# Substitutions in a minibinder for a Bacteroidota PKD domain-containing protein

The target is a PKD domain-containing protein from Bacteroidota, possibly a single domain of it: MRNSLLILLIFFFIPPMLHSQMTEITCTNGGEFCVGFSAENYAQVQITTPPPIPLPSNSTFTYIWTVRHQNGTTWIWHTNLDCKAIPIPWEGEYTIRVKILYVKKYQNYPFAAFWSNTIKVYGKQCQLDGVDAHKGN

The starting design is a helical minibinder of 64 residues: MSAEELRNAVFPQVGDILALGPSPESLEKLREYIRQFEAKMGPEDAEYLRLAKKGLAEFERKAQ

Predicted starting complex, target first:
């Protein structure tokens, strides 16, 4: 009887692990990309650890992606599907994170939300149109 | 839409095409954003525009 109560109290006093930033994203196709807006110029990003609260059956996820370039430009973009492709239009450092929202079907407002970790990827200049002026051999 | 808003619309539209593949509707949406951006951008955006046009052309070729 007394040992069962202690076990219950221990479970009730480990809530911080349920509220830590548990959602993780990972770039799966490298970390450094040639600058551009085409099929060879993007970071593929996947959610690799879901948020800690199970999705209730009457609910769906929506996603707010935040991508920031070191020049201060920020892109914010909403998806109803897991959007995994981040274009790389500039040289330098990008930071990427996603806010995962729990939304009851047919409602306008989320009832829970969790941020992912932040990851970094890099753009590099690889080739000018038809001539690689930046590659010395 | 301002030039900044149009620049910021091009990026996610390209991302959506990369994630979902090109469609006539997605390509037309990207074309329209690029057209409006070109009409309002300043000279500092010339390289961004050039890359966006190159990307669109490549997407259109692969959709053939």
């Amino acid at each position: 009887m007394r040992n069962s109560l202690l076990i219950l109290l221990i479970f009730f006093f480990i809530p911080p692990m349920l509220h830590s930033q548990m959602t993780e994203i990972t770039c799966t196709n490298g970390g450094e990309f040639c600058v551009g807006f085409s099929a060879e110029n993007y970071a593929q990003v996947q959610i690799t650890t879901p948020p800690p609260i199970p999705l209730p059956s009457n609910s769906t996820f929506t996603y707010i992606w935040t991508v920031r370039h070191q020049n201060g430009t920020t892109w914010i973009w909403h998806t109803n599907l897991d959007c995994k492709a981040i274009p790389i239009p500039w040289e330098g450092e990008y930071t990427i994170r996603v806010k995962i929202l729990y939304v009851k079907k047919y409602q306008n407002y989320p009832f829970a939300a969790f941020w992912s970790n932040t990851i970094k990827v890099y753009g590099k200049q690889c080739q000018l149109d038809g001539v690689d002026a930046h590659k010395g051999n | 839409m301002s030039a900044e808003e149009l620049r910021n619309a091009v990026f996610p539209q390209v991302g959506d095409i990369l994630a979902l593949g090109p469609s006539p509707e997605s390509l037309e949406k990207l074309r329209e954003y690029i057209r409006q951006f070109e009409a309002k951008m300043g000279p500092e955006d010339a390289e961004y525009l050039r890359l966006a046009k190159k990307g669109l052309a490549e997407f259109e070729r692969k959709a053939q």

The target site combines strands bearing Tyr42, Val67, Trp75, Trp77 and Lys84 through Pro87 with loops bearing Phe37, Ser38, Ala39, Asn41, Pro89 and Trp90. The binder meets it with helices 1 and 3.

All structures and binding outcomes here are computer predictions, not measurements. Each mutant is built from, and compared with, the incumbent, the best design so far.

## Asparagine 8 to isoleucine, phenylalanine 59 to serine

What do these substitutions do to the predicted strength of the complex? They weaken it greatly. In the incumbent, binder Asn8 rests against target Trp75, and binder Phe59 against target Ser38. The mutant has no reliable placement, and either substitution could be responsible.

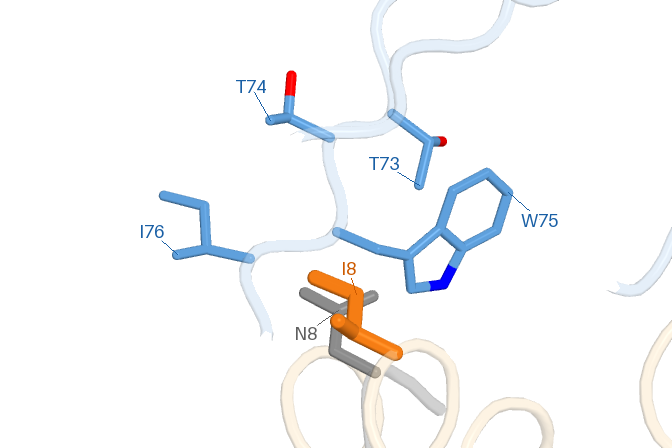
Asparagine 8 to isoleucine, overlaid on the earlier pose, with the old side chain gray, the new one orange, and target Thr73 through Ile76 blue. In every panel, a dashed line is a polar contact in that particular model; the text follows the consensus of the predictions, so the two can differ.

## Phenylalanine 11 to asparagine, leucine 18 to arginine

Is this mutant predicted to bind worse? Yes, far worse. Binder Phe11 sits among target Val67, Trp75, Trp77, Ile86, Pro87 and Pro89, while binder Leu18 touches target Ala39, Tyr42 and Ala85. Making both polar plausibly sacrifices hydrophobic packing, and no convincing complex forms.

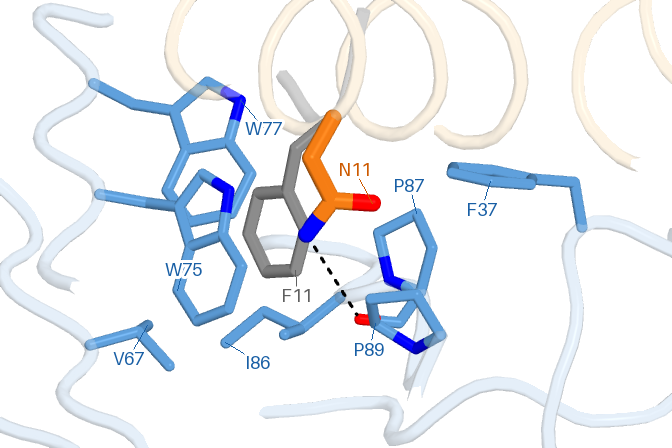
Phenylalanine 11 to asparagine, with target Val67, Trp75, Trp77 and Ile86.

## Alanine 19 to phenylalanine, glutamate 58 to isoleucine

What happens to predicted binding with this pair? It deteriorates sharply. Binder Ala19 only grazes target Ala85, and binder Glu58 hydrogen-bonds to target Ser38. The mutant's position is uncertain. Added bulk at 19 or lost polarity at 58 could each be the cause.

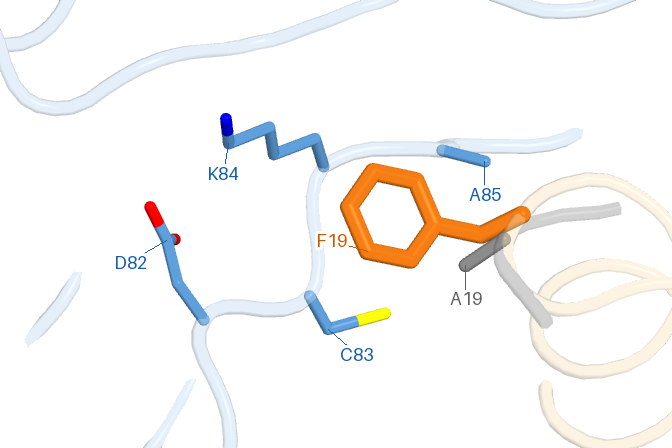
Alanine 19 to phenylalanine, overlaid on the earlier pose, with target Asp82 through Ala85.

## Lysine 54 to arginine

What does arginine here do to the modelled complex? It weakens it substantially. Binder Lys54 forms a salt bridge with target Asp129, whereas arginine holds no lasting contact. Keeping the positive charge is apparently not enough.

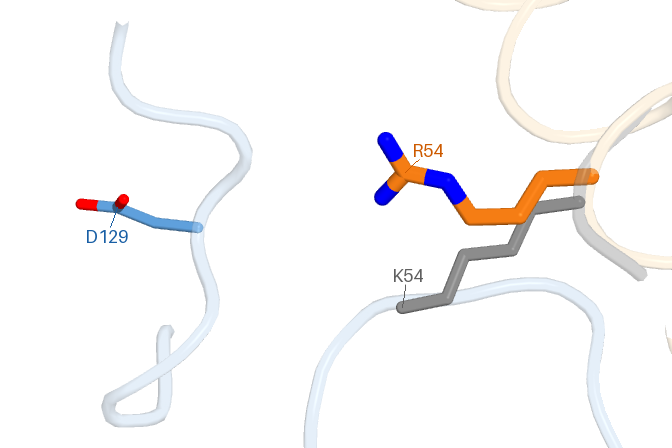
Lysine 54 to arginine, with target Asp129.

## Leucine 18 to methionine

Is the methionine mutant expected to bind worse? Yes, much worse. Methionine offers a flexible, unbranched chain where leucine lay against target Ala39, Tyr42 and Ala85. The binder no longer docks convincingly, and the contacts don't explain so large an effect.

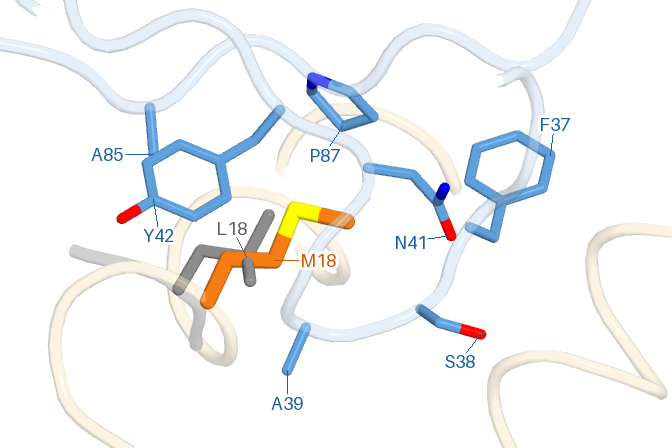
Leucine 18 to methionine, with target Ala39, Tyr42 and Ala85.

## Glutamate 58 to valine

How does predicted binding respond to valine here? It falls steeply. The hydrogen bond to target Ser38 disappears, and valine makes no stable contact in its place. A short, nonpolar side chain seems poorly suited to reaching this loop.

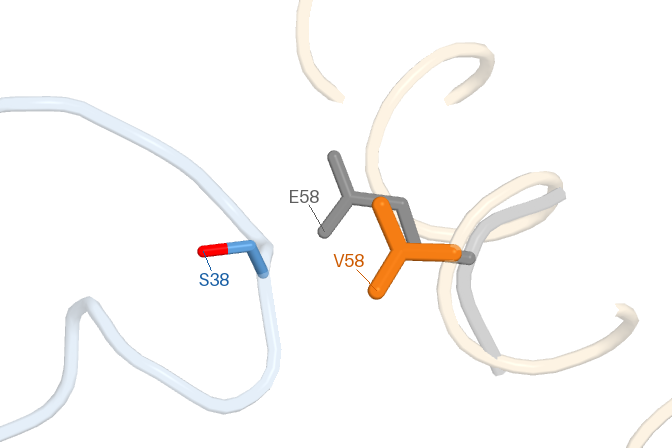
Glutamate 58 to valine, with target Ser38.

## Glutamate 58 to glutamine

What does glutamine do to the computed strength of the complex? It strengthens it. Where glutamate bonded to target Ser38, glutamine lies against that residue and hydrogen-bonds to the target's Ala39 backbone and Glu40. Its amide keeps glutamate's reach and can also donate hydrogen bonds, which may help here. This mutant becomes the incumbent.

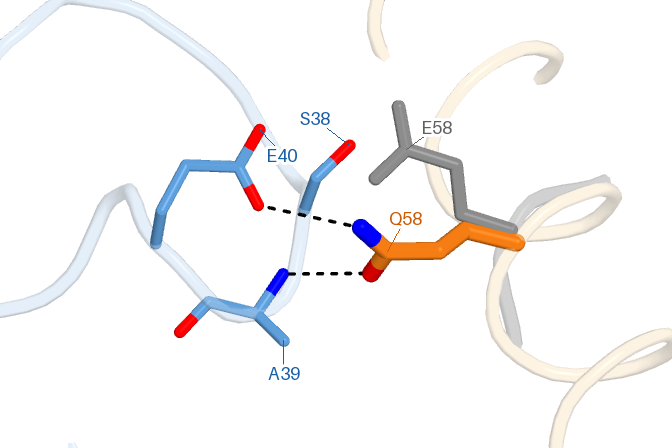
Glutamate 58 to glutamine, with target Ser38, Ala39 and Glu40.

## Valine 14 to isoleucine, leucine 18 to glutamine

Is this double mutant predicted to bind worse? Yes, by a wide margin. Binder Val14 fits against target Phe37 and Pro87, close to binder Leu18's patch around target Tyr42. One side chain grows and the other turns polar, but with no trustworthy pose their effects can't be separated.

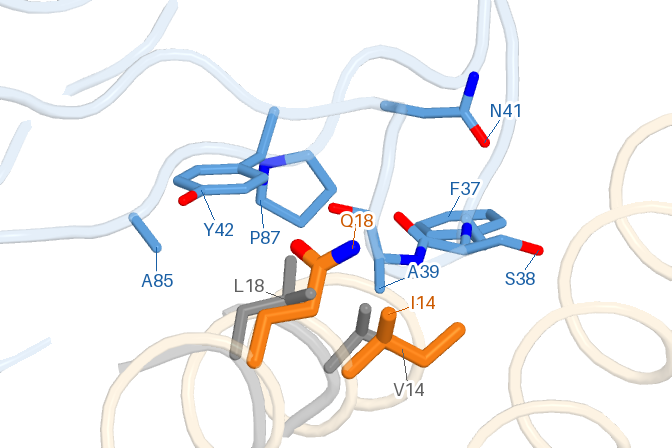
Leucine 18 to glutamine and valine 14 to isoleucine, overlaid on the earlier pose, with target Phe37, Tyr42 and Pro87.

## Tyrosine 48 to phenylalanine

What happens to modelled binding without this hydroxyl? It deteriorates greatly. Binder Tyr48 touches target Phe37, Pro89 and Trp90, and phenylalanine loses the Pro89 contact. Binder Gln58 also loses its bond to target Glu40. The hydroxyl may help seat helix 3.

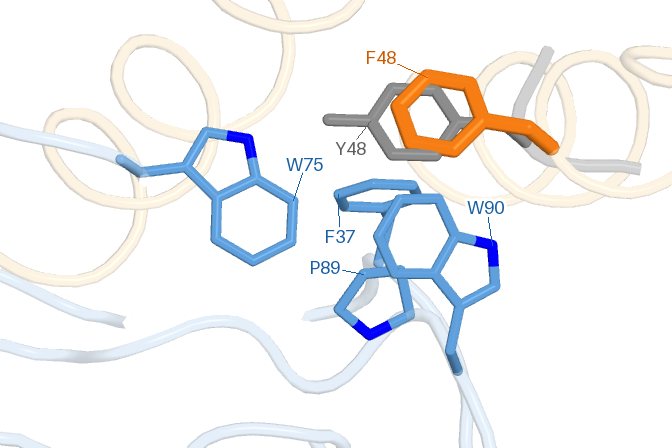
Tyrosine 48 to phenylalanine, with target Phe37, Pro89 and Trp90.

## Tyrosine 48 to tryptophan

What does a larger ring do to the predicted complex? It weakens it severely. No dependable pose remains. Tryptophan lacks the hydroxyl too, and may fit poorly in tyrosine's place among target Phe37, Pro89 and Trp90.

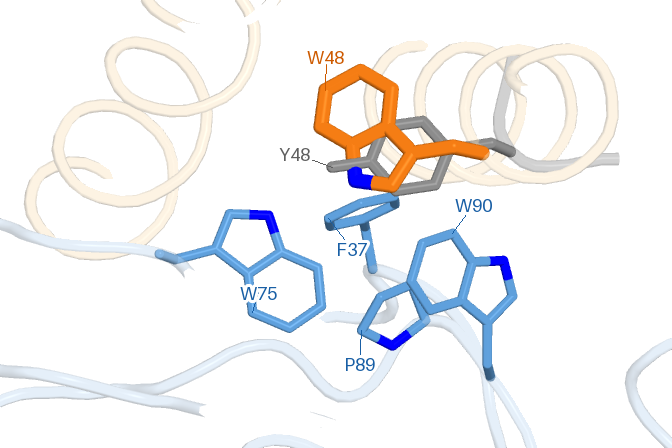
Tyrosine 48 to tryptophan, with target Phe37, Trp75, Pro89 and Trp90.

## Leucine 18 to glutamine

Is the mutant with this substitution alone expected to bind worse? Yes, far worse. Leucine's packing on target Ala39, Tyr42 and Ala85 gives way to an unresolved pose. In this incumbent, glutamine is enough to cause the drop without any change at binder position 14.

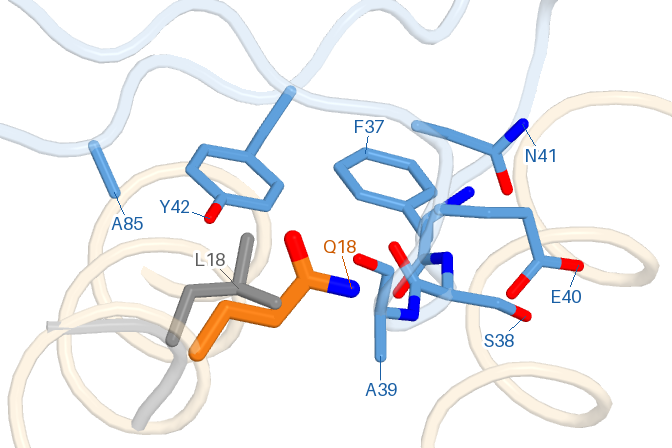
Leucine 18 to glutamine, overlaid on the earlier pose, with target Ala39, Asn41, Tyr42 and Ala85.

## Phenylalanine 11 to methionine, tyrosine 48 to phenylalanine

How does predicted binding fare with both substitutions? It drops sharply. Both incumbent rings touch target Phe37 and Pro89, and the mutant can't be placed with confidence. Phenylalanine at 48 is already costly alone, so this says little about methionine at 11.

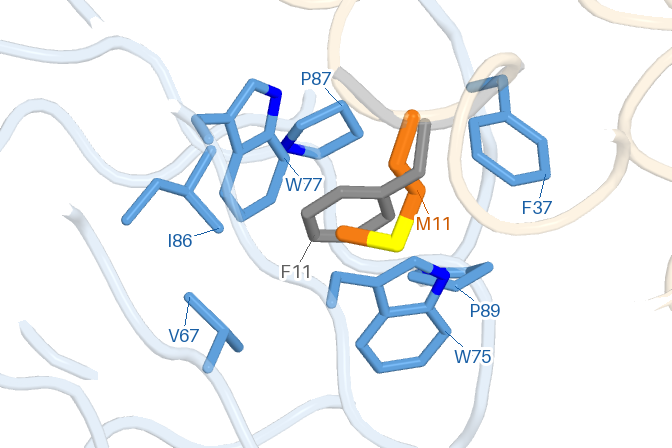
Phenylalanine 11 to methionine, with target Phe37, Trp75, Trp77 and Pro89.

## Glycine 55 to alanine

What does an added methyl group do to the modelled complex? It weakens it greatly. Binder Gly55 just brushes target Phe37 and Ser38, and alanine yields no credible pose. Helix 3 may pass too close to this loop to leave room for a side chain.

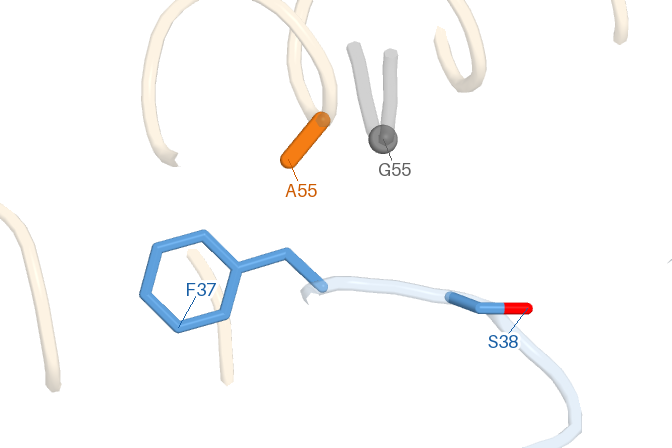
Glycine 55 to alanine, with target Phe37 and Ser38.

## Proline 12 to serine, isoleucine 34 to leucine

Is this mutant predicted to bind worse? No, better. Binder Ser12 keeps proline's contact with target Trp77 and adds hydrogen bonds to target Lys84 through its backbone and side chain. Binder position 34, in helix 2, has no persistent target contact before or after.

Neighbors shift too. Binder Asn8 gains a bond to the target's Ile76 backbone, and binder Leu18 trades target Ala85 for Pro87. Binder Leu20 and Tyr48 lose touch with target Leu81 and Pro89, respectively. Serine's bonds are a plausible explanation for the gain, but neither substitution is tested alone. Both enter the incumbent.

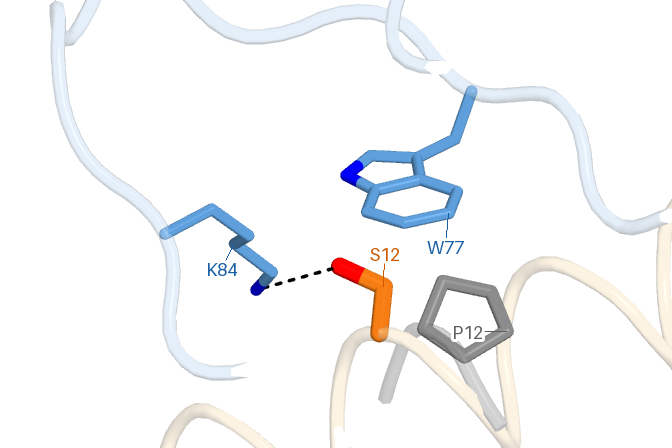
Proline 12 to serine, with target Trp77 and Lys84.

## Leucine 18 to tyrosine

What happens to computed binding with tyrosine here? It deteriorates badly. Leucine now touches target Tyr42 and Pro87. Tyrosine keeps those, adds target Ser38, Ala39 and Ala85, and bonds to the Ser38 backbone, while binder Asn8 stops packing against target Ile76. The ring may displace helix 1, though the added contacts give little sign of such a loss.

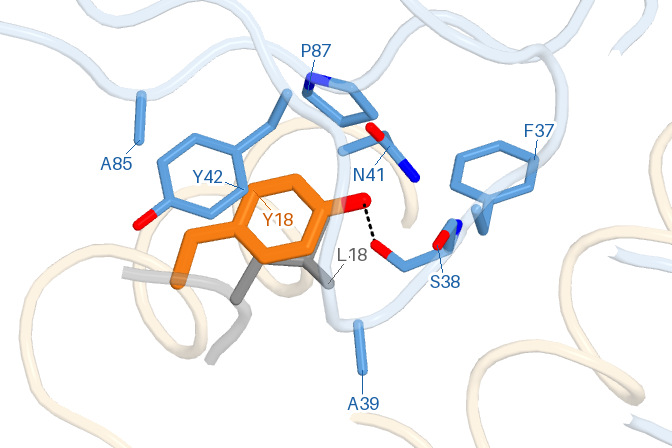
Leucine 18 to tyrosine, with target Ser38, Ala39, Tyr42, Ala85 and Pro87.

## Leucine 18 to glutamine, with Ser12 and Leu34 present

What does glutamine do to the predicted complex in this background? It strengthens it. Gln18 gives up target Pro87, stays against Tyr42 and hydrogen-bonds to the Asn41 backbone. Binder Gln58 regains its bond to the target's Ala39 backbone, and binder Phe59 settles on target Ser38.

The same substitution was very costly before Ser12 and Leu34 arrived. Perhaps that pair repositions helix 1 so the amide can find a partner. Gln18 joins the incumbent.

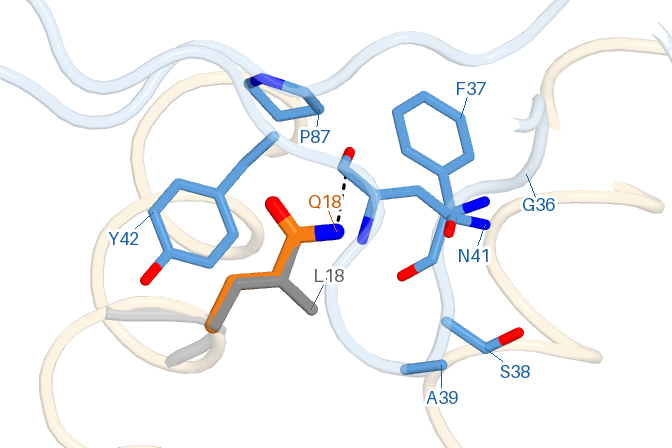
Leucine 18 to glutamine, with target Asn41, Tyr42 and Pro87.

## Glutamine 18 to glutamate, tyrosine 48 to isoleucine

Is this pair expected to bind worse? Yes, much worse. Glutamate lacks the amide that links binder Gln18 to the target's Asn41 backbone. Isoleucine removes the ring and hydroxyl of binder Tyr48, which now touches target Phe37, Trp75 and Trp90 and hydrogen-bonds to Trp75. Either loss could explain the unsettled pose.

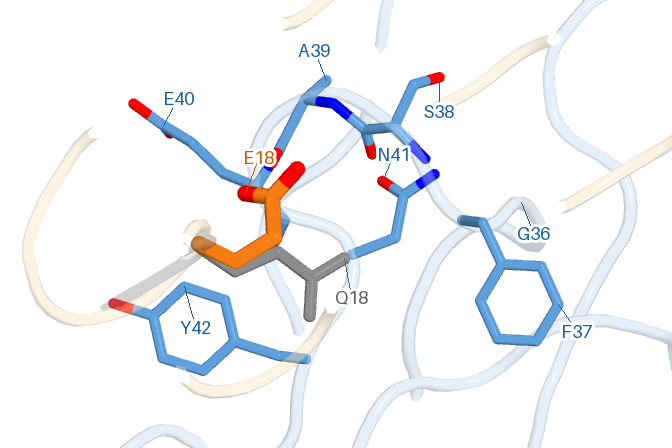
Glutamine 18 to glutamate, overlaid on the earlier pose, with target Glu40, Asn41 and Tyr42.

## Phenylalanine 11 to aspartate

What happens to predicted binding when the binder carries aspartate here? It plunges. No reliable complex emerges, probably because a small, charged side chain neither fills nor suits the hydrophobic pocket around target Val67, Trp75, Trp77 and Ile86.

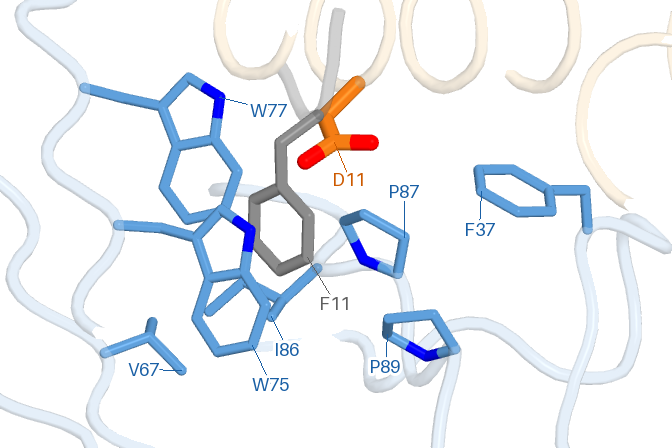
Phenylalanine 11 to aspartate, with target Val67, Trp75, Trp77 and Ile86.

## Glutamine 58 to glutamate

What does this reversal do to the modelled strength of the complex? Nothing notable. Glutamate loses the bond to the target's Ala39 backbone and only skims Ser38. Glutamine's earlier advantage seems to depend on the rest of the interface. The incumbent keeps Gln58.

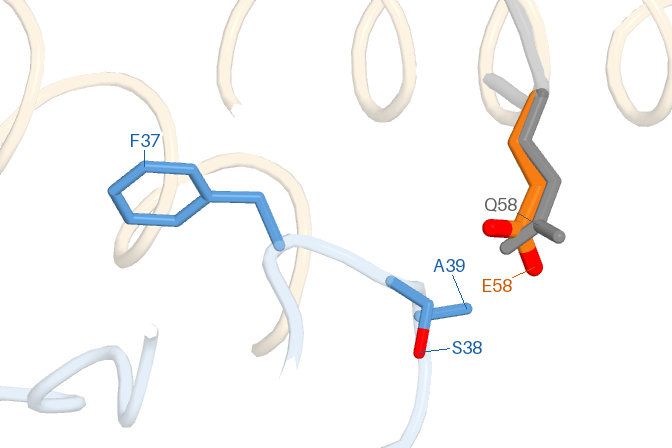
Glutamine 58 to glutamate, with target Phe37, Ser38 and Ala39.

## What this target wants from a binder

The best design carries Ser12, Gln18, Leu34 and Gln58. Its interface is confidently modelled, and its predicted binding is far better than the starting design's: MSAEELRNAVFSQVGDIQALGPSPESLEKLREYLRQFEAKMGPEDAEYLRLAKKGLAQFERKAQ

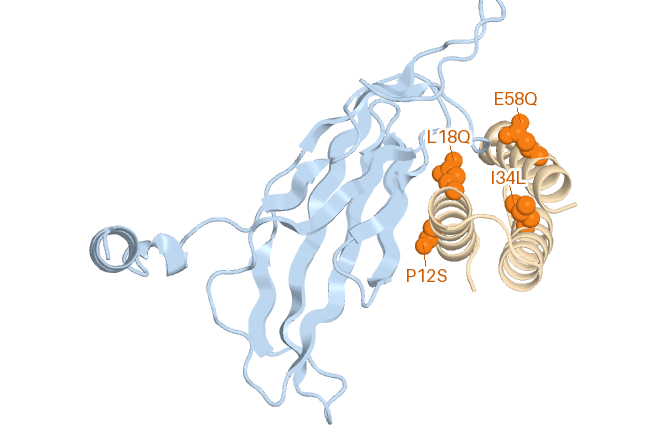
The final complex, with the target pale blue, the binder pale orange, and side chains that differ from the start as orange spheres.

The predictions favor a hydrophobic center. Binder Phe11 fills the pocket by target Trp75 and Trp77, while binder Val14, Leu51 and Ala52 cover target Phe37. Binder position 48 prefers tyrosine, whose ring and hydroxyl together are matched by neither phenylalanine nor tryptophan.

Around that center, they favor polar side chains with partners in reach. Binder Asn8 bonds to the target's Ile76 backbone, binder Ser12 and Asp16 engage target Lys84, and binder Gln18 bonds to the target's Asn41 backbone. That glutamine helps only with Ser12 and Leu34 present. Binder position 58 suits a long polar residue, with glutamine and glutamate about equal in the final background.

In the backgrounds tested, the predictions disfavor aspartate at binder position 11, methionine or tyrosine at 18, arginine at 54, valine at 58, and even a methyl group added to Gly55.